Biochemist: The target is phage baseplate assembly protein V: MENIRIGKISSIDYEKGMAKVMYSDRDDAVTKLLPILTFNDEYKMPQIGSHVLVVHLSNGSELGYILGGYWNIAHAPGKTGKGVFRKEYGSKPGMAYCEYNDENKILKIHSDKIVLSCADGEITVEEIIRKLANL

The starting design is an 82-residue minibinder: SNQEEEVANFLYPTKQQLLAALIRILNRFRDDMRGPRGQEYKEIVRVILAQGQQLAPEVSPEVAAEVAAVRAEMEEILAALN

Modelled complex:
């Protein structure tokens, strides 16, 4: 009767966008490789050992889809609060992110390096800053 | 102790937190459901909605009302897939 389960990512197939899940409450059973659901073609693989929700479509329990993670003591948001939006791009909070905060109304895009590119070429944010300083 | 009990609960969602996560997933899934793979998502959505219905009596009336509203919307989308 439990079609939605919580398990831990045990191994990852990055090329296929799939992972195996272990259920410690089921004698450490490990699933076959399961697809991770995409949302609007976004690609971001979970970390090994992270907790994920999995939907199993039948009582057979071998067919399933990884729905994603959730916030918990082992997986905390990089920024919280009323009026905060925060999206992490990196493997750890704070490495690369997009954030908006109603309190200060700043839309921030942060990473150690940011490249802007199109068909005609590319430029780093560092290079833009240096060129403006020379005006 | 209370601290250890709180940590155990925080590793696994409460029923309200589980419902909130399921609602968030359904909302993000909405556009894909209207796309060419919508038929493939019908069964996933039905399982998620059934789980939400099982949990609704165990959450606050405010959250239960939110679940009902999302369910009504998803049922309309599911009907449109036919």
């Amino acid at each position: 009767m439990e079609n939605i389960r919580i398990g831990k990512i045990s191994s990852i197939d990055y090329e296929k966008g799939m992972a195996k899940v272990m259920y410690s409450d089921r004698d450490d059973a490990v699933t076959k490789l399961l697809p991770i659901l995409t949302f609007n073609d976004e690609y971001k693989m979970p970390q090994i050992g992270s907790h994920v929700l999995v939907v199993h479509l039948s009582n057979g329990s071998e067919l399933g889809y990884i729905l994603g993670g959730y916030w918990n003591i082992a997986h905390a948001p990089g920024k919280t609060g009323k009026g905060v939006f925060r999206k992490e791009y990196g493997s750890k909070p704070g490495m690369a992110y997009c954030e908006y905060n109603d309190e200060n109304k700043i839309l921030k895009i942060h990473s150690d390096k940011i490249v802007l590119s199109c068909a005609d070429g590319e430029i780093t944010v560092e290079e833009i800053i240096r060129k403006l300083a020379n005006l | 102790s209370n601290q250890e009990e709180e940590v155990a609960n925080f590793l696994y969602p409460t029923k309200q937190q589980l419902l909130a996560a399921l609602i968030r997933i359904l909302n993000r899934f909405r556009d894909d459901m209207r796309g060419p793979r919508g038929q493939e998502y019908k069964e996933i959505v039905r399982v998620i909605l059934a789980q939400g219905q099982q949990l609704a009596p165990e959450v606050s009336p405010e959250v239960a009302a939110e679940v009902a509203a999302v369910r009504a919307e998803m049922e309309e989308i599911l009907a449109a897939l036919n």

How does it sit on the target?

Structural biologist: All the structures and binding effects here are computed, not measured. A binder loop, F10 to P13, lies against target I6, H51, Y70 and I73. On the binder's second helix, I25, R28 and F29 gather around target F39. On its third, I44, V47 and I48 cover target V55, Y65 and L67.

Biochemist: What does the binder mutation I25V do?

Structural biologist: Predicted affinity is about the same, so the start remains the running best. Valine is one carbon smaller but still reaches target F39 and L67.

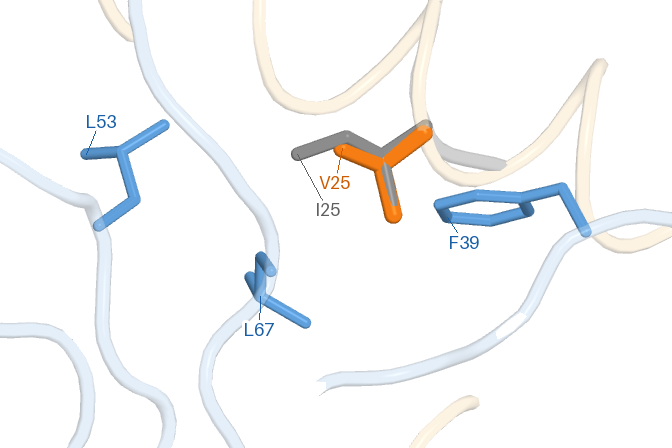
I25V beside target F39, L53 and L67, with the old side chain gray, the new one orange and target residues blue. Here and below, any dashes link polar atoms that lie close in one sampled model; the text counts only contacts that most of the models share.

Biochemist: And R28V, on the same helix?

Structural biologist: Predicted affinity decreases sharply, and arginine stays. It lies against target F39 and forms a salt bridge with target E42. A short, uncharged valine probably does neither job, though the variant cannot be placed reliably enough to tell.

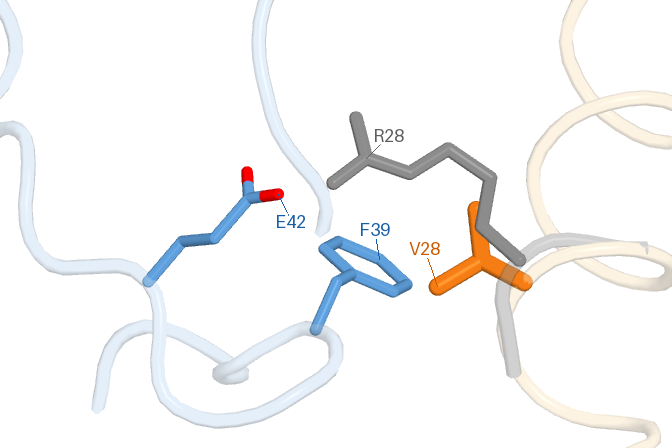
R28V laid onto the earlier design's pose, with target F39 and E42.

Biochemist: What about F10G, in the loop?

Structural biologist: It is predicted to bind more tightly and becomes the running best. The ring's contact with target I73 gives way to a hydrogen bond between the two backbones, which glycine's flexibility may allow. Elsewhere, binder E6 gains a salt bridge to target K8, while binder L18 leaves target L53.

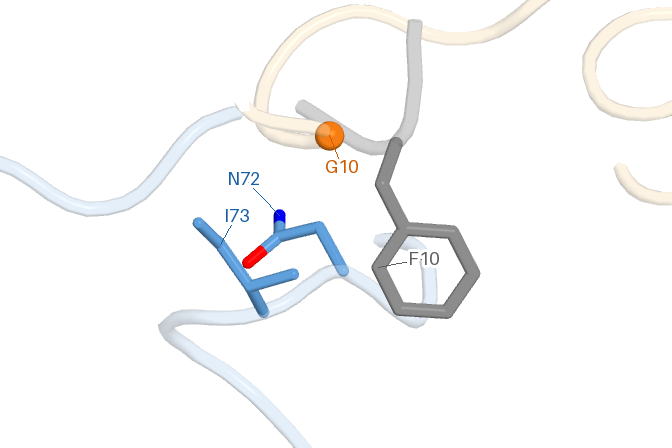
F10G with target N72 and I73.

Biochemist: How does F29L+D32E fare, on the second helix?

Structural biologist: Predicted affinity increases, and both mutations carry forward. Leucine covers target L37 and F39 as phenylalanine does, and glutamate keeps aspartate's contact with target F39 and hydrogen bond to the target N40 backbone. Binder Y12 also picks up target H51. This step alone cannot separate the two mutations.

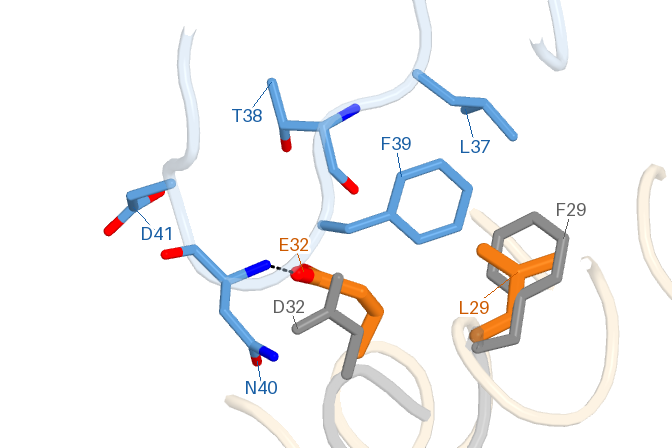
F29L+D32E with target L37, T38, F39, N40 and D41.

Biochemist: What happens with N27D+I44P?

Structural biologist: The pair is predicted to bind more weakly and is dropped. Binder position 27 has no lasting target contact either way. At 44, proline keeps target Y65 but trades target V55 for L57, and binder V47 loses target I4. Proline may distort the third helix, although its effect is not isolated.

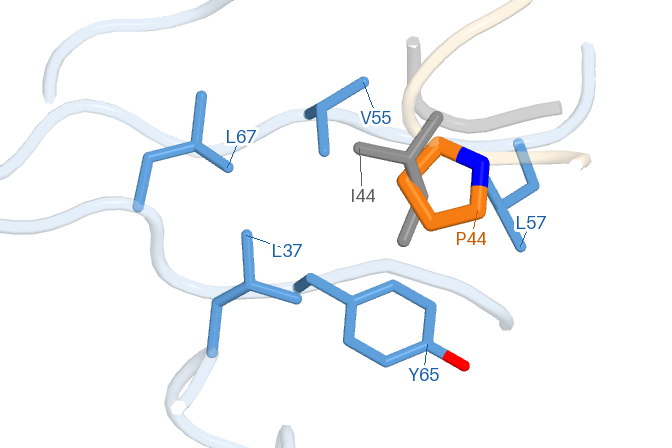
I44P with target L37, V55, L57, Y65 and L67.

Biochemist: And E32D, putting aspartate back?

Structural biologist: Predicted affinity increases, giving a new running best. Both acids touch target F39 and bond to the target N40 backbone, but the shorter one may seat the helix better: binder I25 regains target F39, though contacts with target H51 and I4 are lost. With only F29L now separating this design from the F10G variant, leucine earns the credit for the gain between them.

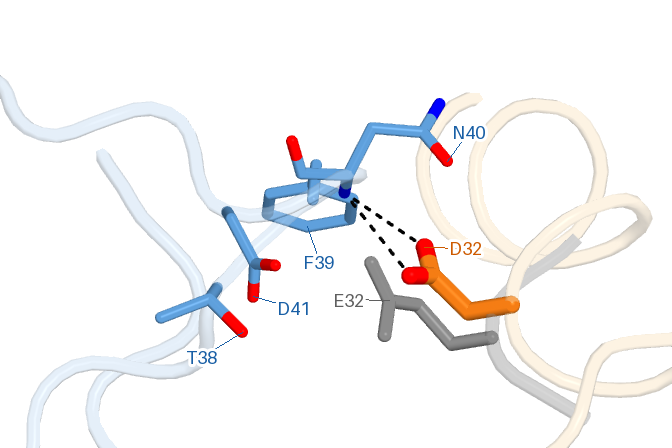
E32D with target T38, F39, N40 and D41.

Biochemist: What does Q51E do on the third helix?

Structural biologist: Predicted binding hardly moves, so glutamine stays. The similarly shaped glutamate still rests on target I4 and also reaches target M1, without evident benefit.

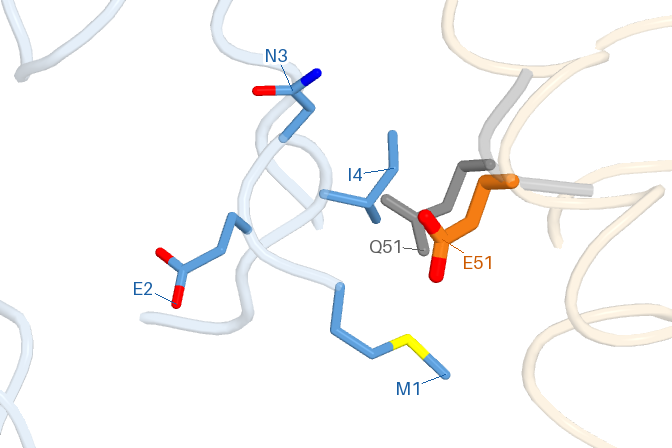
Q51E with target M1, E2, N3 and I4.

Biochemist: And N9K, on the first helix?

Structural biologist: Predicted affinity is essentially unchanged, and the running best stands. Asparagine only grazes target I73, and lysine finds no stable partner, so little seems to be at stake.

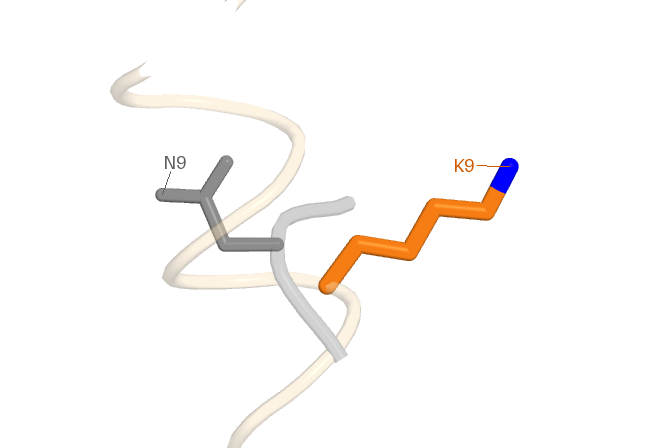
N9K, with no target residue close enough to draw.

Biochemist: What comes of R37H+Q54L?

Structural biologist: Predicted affinity decreases, so neither is kept. Binder R37, in a loop, forms a salt bridge with target D41 that the shorter, mostly neutral histidine loses. Binder R24 and Y41 also lose hydrogen bonds to the target backbone at G69 and T38. Position 54, on the third helix, makes no consistent contact, leaving R37H the likelier cause.

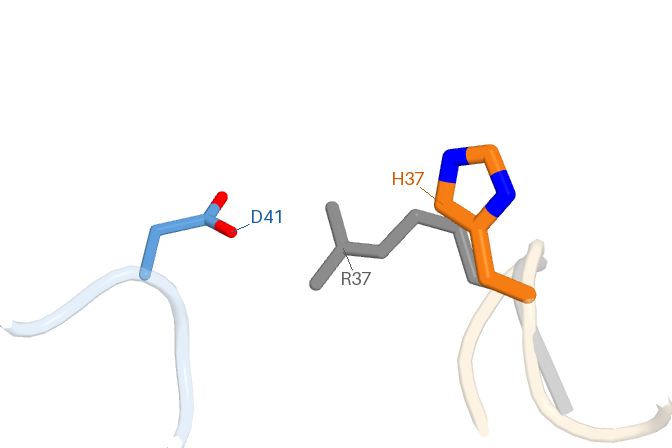
R37H with target D41.

Biochemist: How about R37K+I44V?

Structural biologist: Predicted affinity holds level, and the pair is not adopted. Lysine preserves the salt bridge to target D41 and adds a hydrogen bond to target T38, suggesting that positive charge is what counts. Valine keeps target Y65 while exchanging target L37 for V55. Binder R24 loses its bond to target G69.

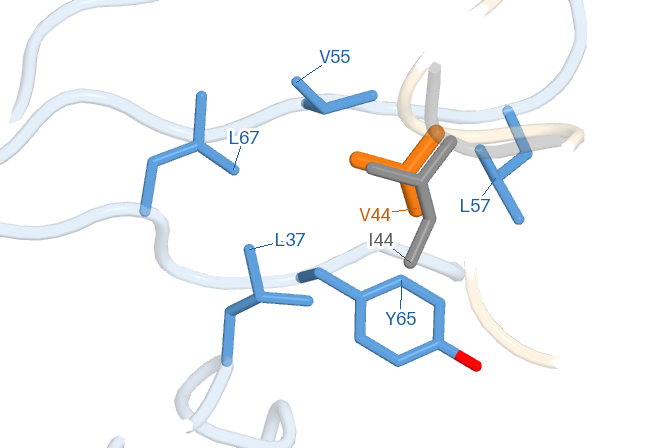
I44V with target L37, V55, L57, Y65 and L67.

Biochemist: And D32S+I48Y?

Structural biologist: That variant is predicted to bind far more weakly and is set aside. In the running best, D32 bonds to the target N40 backbone and I48 sits on target L67. Serine might lose the bond, or tyrosine might crowd the interface, but there is no dependable model of this complex, and either mutation could be responsible.

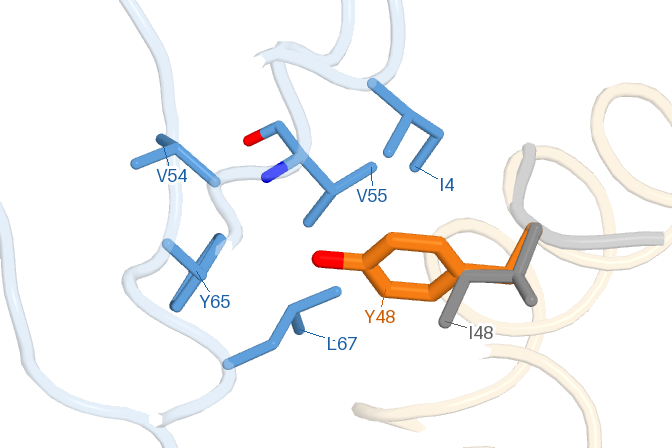
I48Y laid onto the earlier design's pose, with target I4, V54, V55, Y65 and L67.

Biochemist: What about N9V+Y12W?

Structural biologist: There is no appreciable change in predicted affinity, so neither carries forward. Valine skims target I73 as asparagine does. In the loop, the larger tryptophan keeps target I6 and extends to target D25. Binder E6 gains target K8 and H51, and binder L18 regains target L53, so extra contacts need not mean tighter predicted binding.

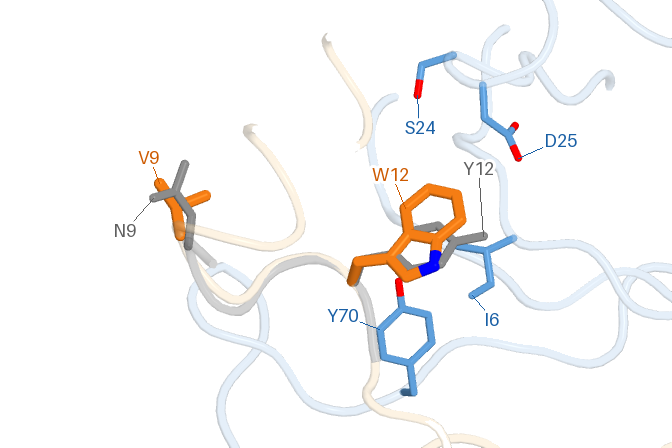
N9V+Y12W with target I6, S24, D25 and Y70.

Biochemist: How does I25R+E43S turn out?

Structural biologist: It is predicted to bind more weakly, and the running best stands. Arginine still lies on target F39 and L67 and adds hydrogen bonds to the target backbone from L67 to G69. However, binder R24, R37 and Y41 lose their polar links to target G69, D41 and T38, and serine at 43 keeps little of glutamate's contact with target L57. A bulky charge on this hydrophobic patch may unsettle its neighbours, but serine could share the blame.

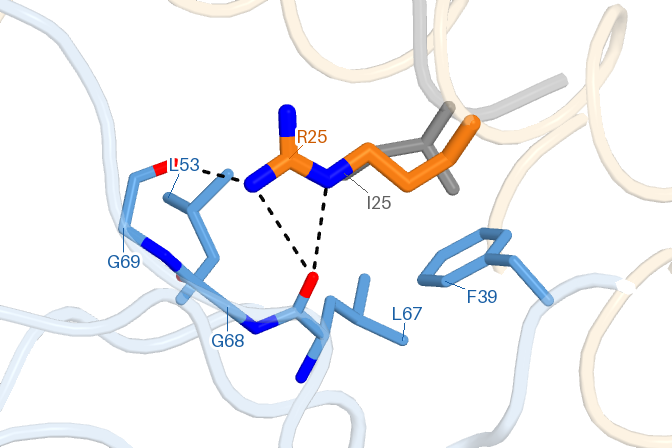
I25R with target F39, L53, L67, G68 and G69.

Biochemist: What does E6Y+A21Q do?

Structural biologist: Predicted affinity increases, and the pair joins the running best. On the second helix, alanine scarcely reaches target L53, whereas glutamine lies against target L53 and Y70 and bonds to the target G69 backbone, which binder R24 releases. Binder L18 also regains target L53. Position 6 only brushes the target with either residue, so glutamine probably contributes more, though this step does not isolate it.

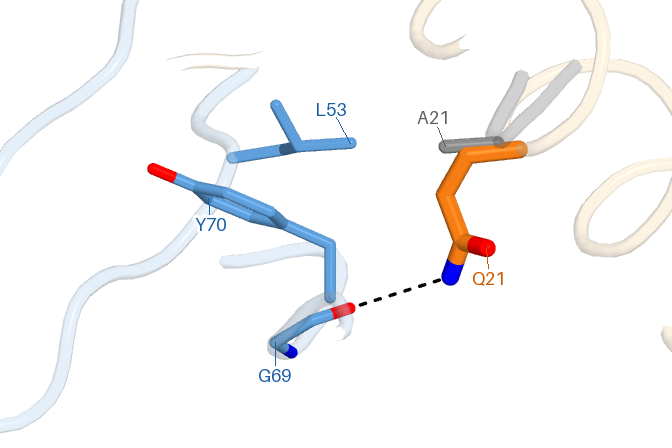
A21Q with target L53, G69 and Y70.

Biochemist: And L11A+Q51S?

Structural biologist: Predicted affinity decreases, so both are discarded. Alanine retains the loop's backbone hydrogen bond to target Y70 but loses leucine's packing against target H51 and I73. Serine still touches target M1 and I4, which points to the missing leucine as the likelier cost.

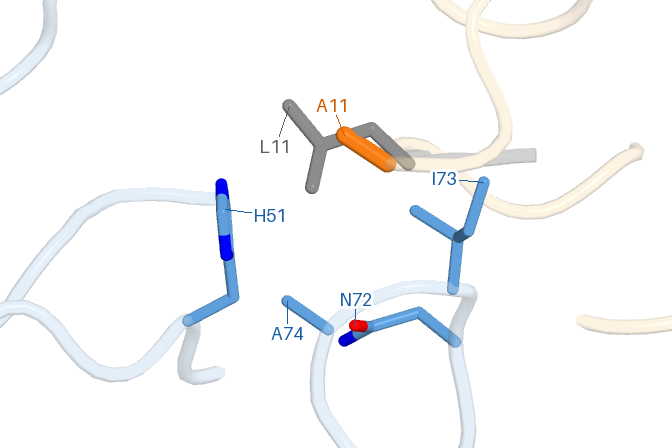
L11A with target H51, N72, I73 and A74.

Biochemist: What about Q51Y?

Structural biologist: Predicted binding is much the same, and glutamine remains. Tyrosine keeps target I4 and lets go of target M1, consistent with a tolerant position.

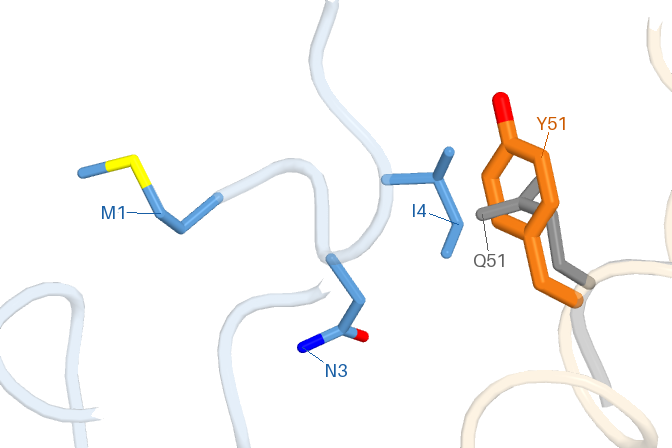
Q51Y with target M1, N3 and I4.

Biochemist: Which design comes out best overall?

Structural biologist: The one carrying E6Y+F10G+A21Q+F29L, which is predicted to bind far more tightly than the start, with a confidently modelled interface: SNQEEYVANGLYPTKQQLLAQLIRILNRLRDDMRGPRGQEYKEIVRVILAQGQQLAPEVSPEVAAEVAAVRAEMEEILAALN

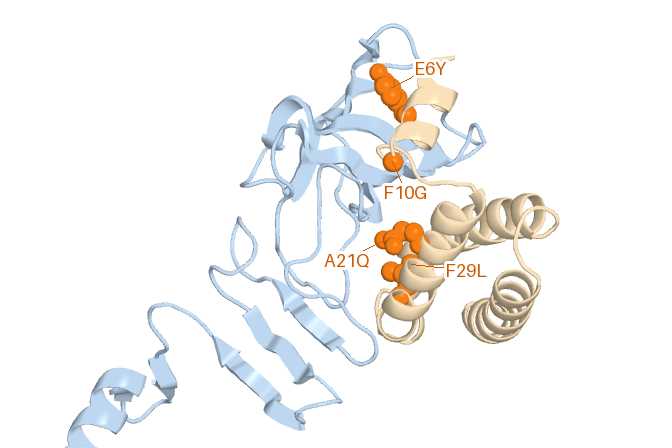
The final complex, with the target pale blue, the binder pale orange and side chains that differ from the start as orange spheres.

Biochemist: So what does this target want from a binder?

Structural biologist: The predictions favor aliphatic side chains over target L37, F39, Y65 and L67: leucine at binder position 29, isoleucine or valine at 25 and 44, and probably isoleucine at 48. Around them, they favor arginine at 28 for target F39 and E42, a positive charge at 37 for target D41, aspartate over glutamate at 32 for the target N40 backbone, and probably glutamine at 21 for target L53, G69 and Y70. In the loop, they favor glycine at 10 and apparently leucine at 11, both against target I73. Binder positions 9 and 51 look permissive.

The clearest thing to avoid is valine at 28. Paired mutations, with less certainty about blame, also argue against D32S+I48Y, proline at 44, arginine at 25, histidine at 37 and alanine at 11.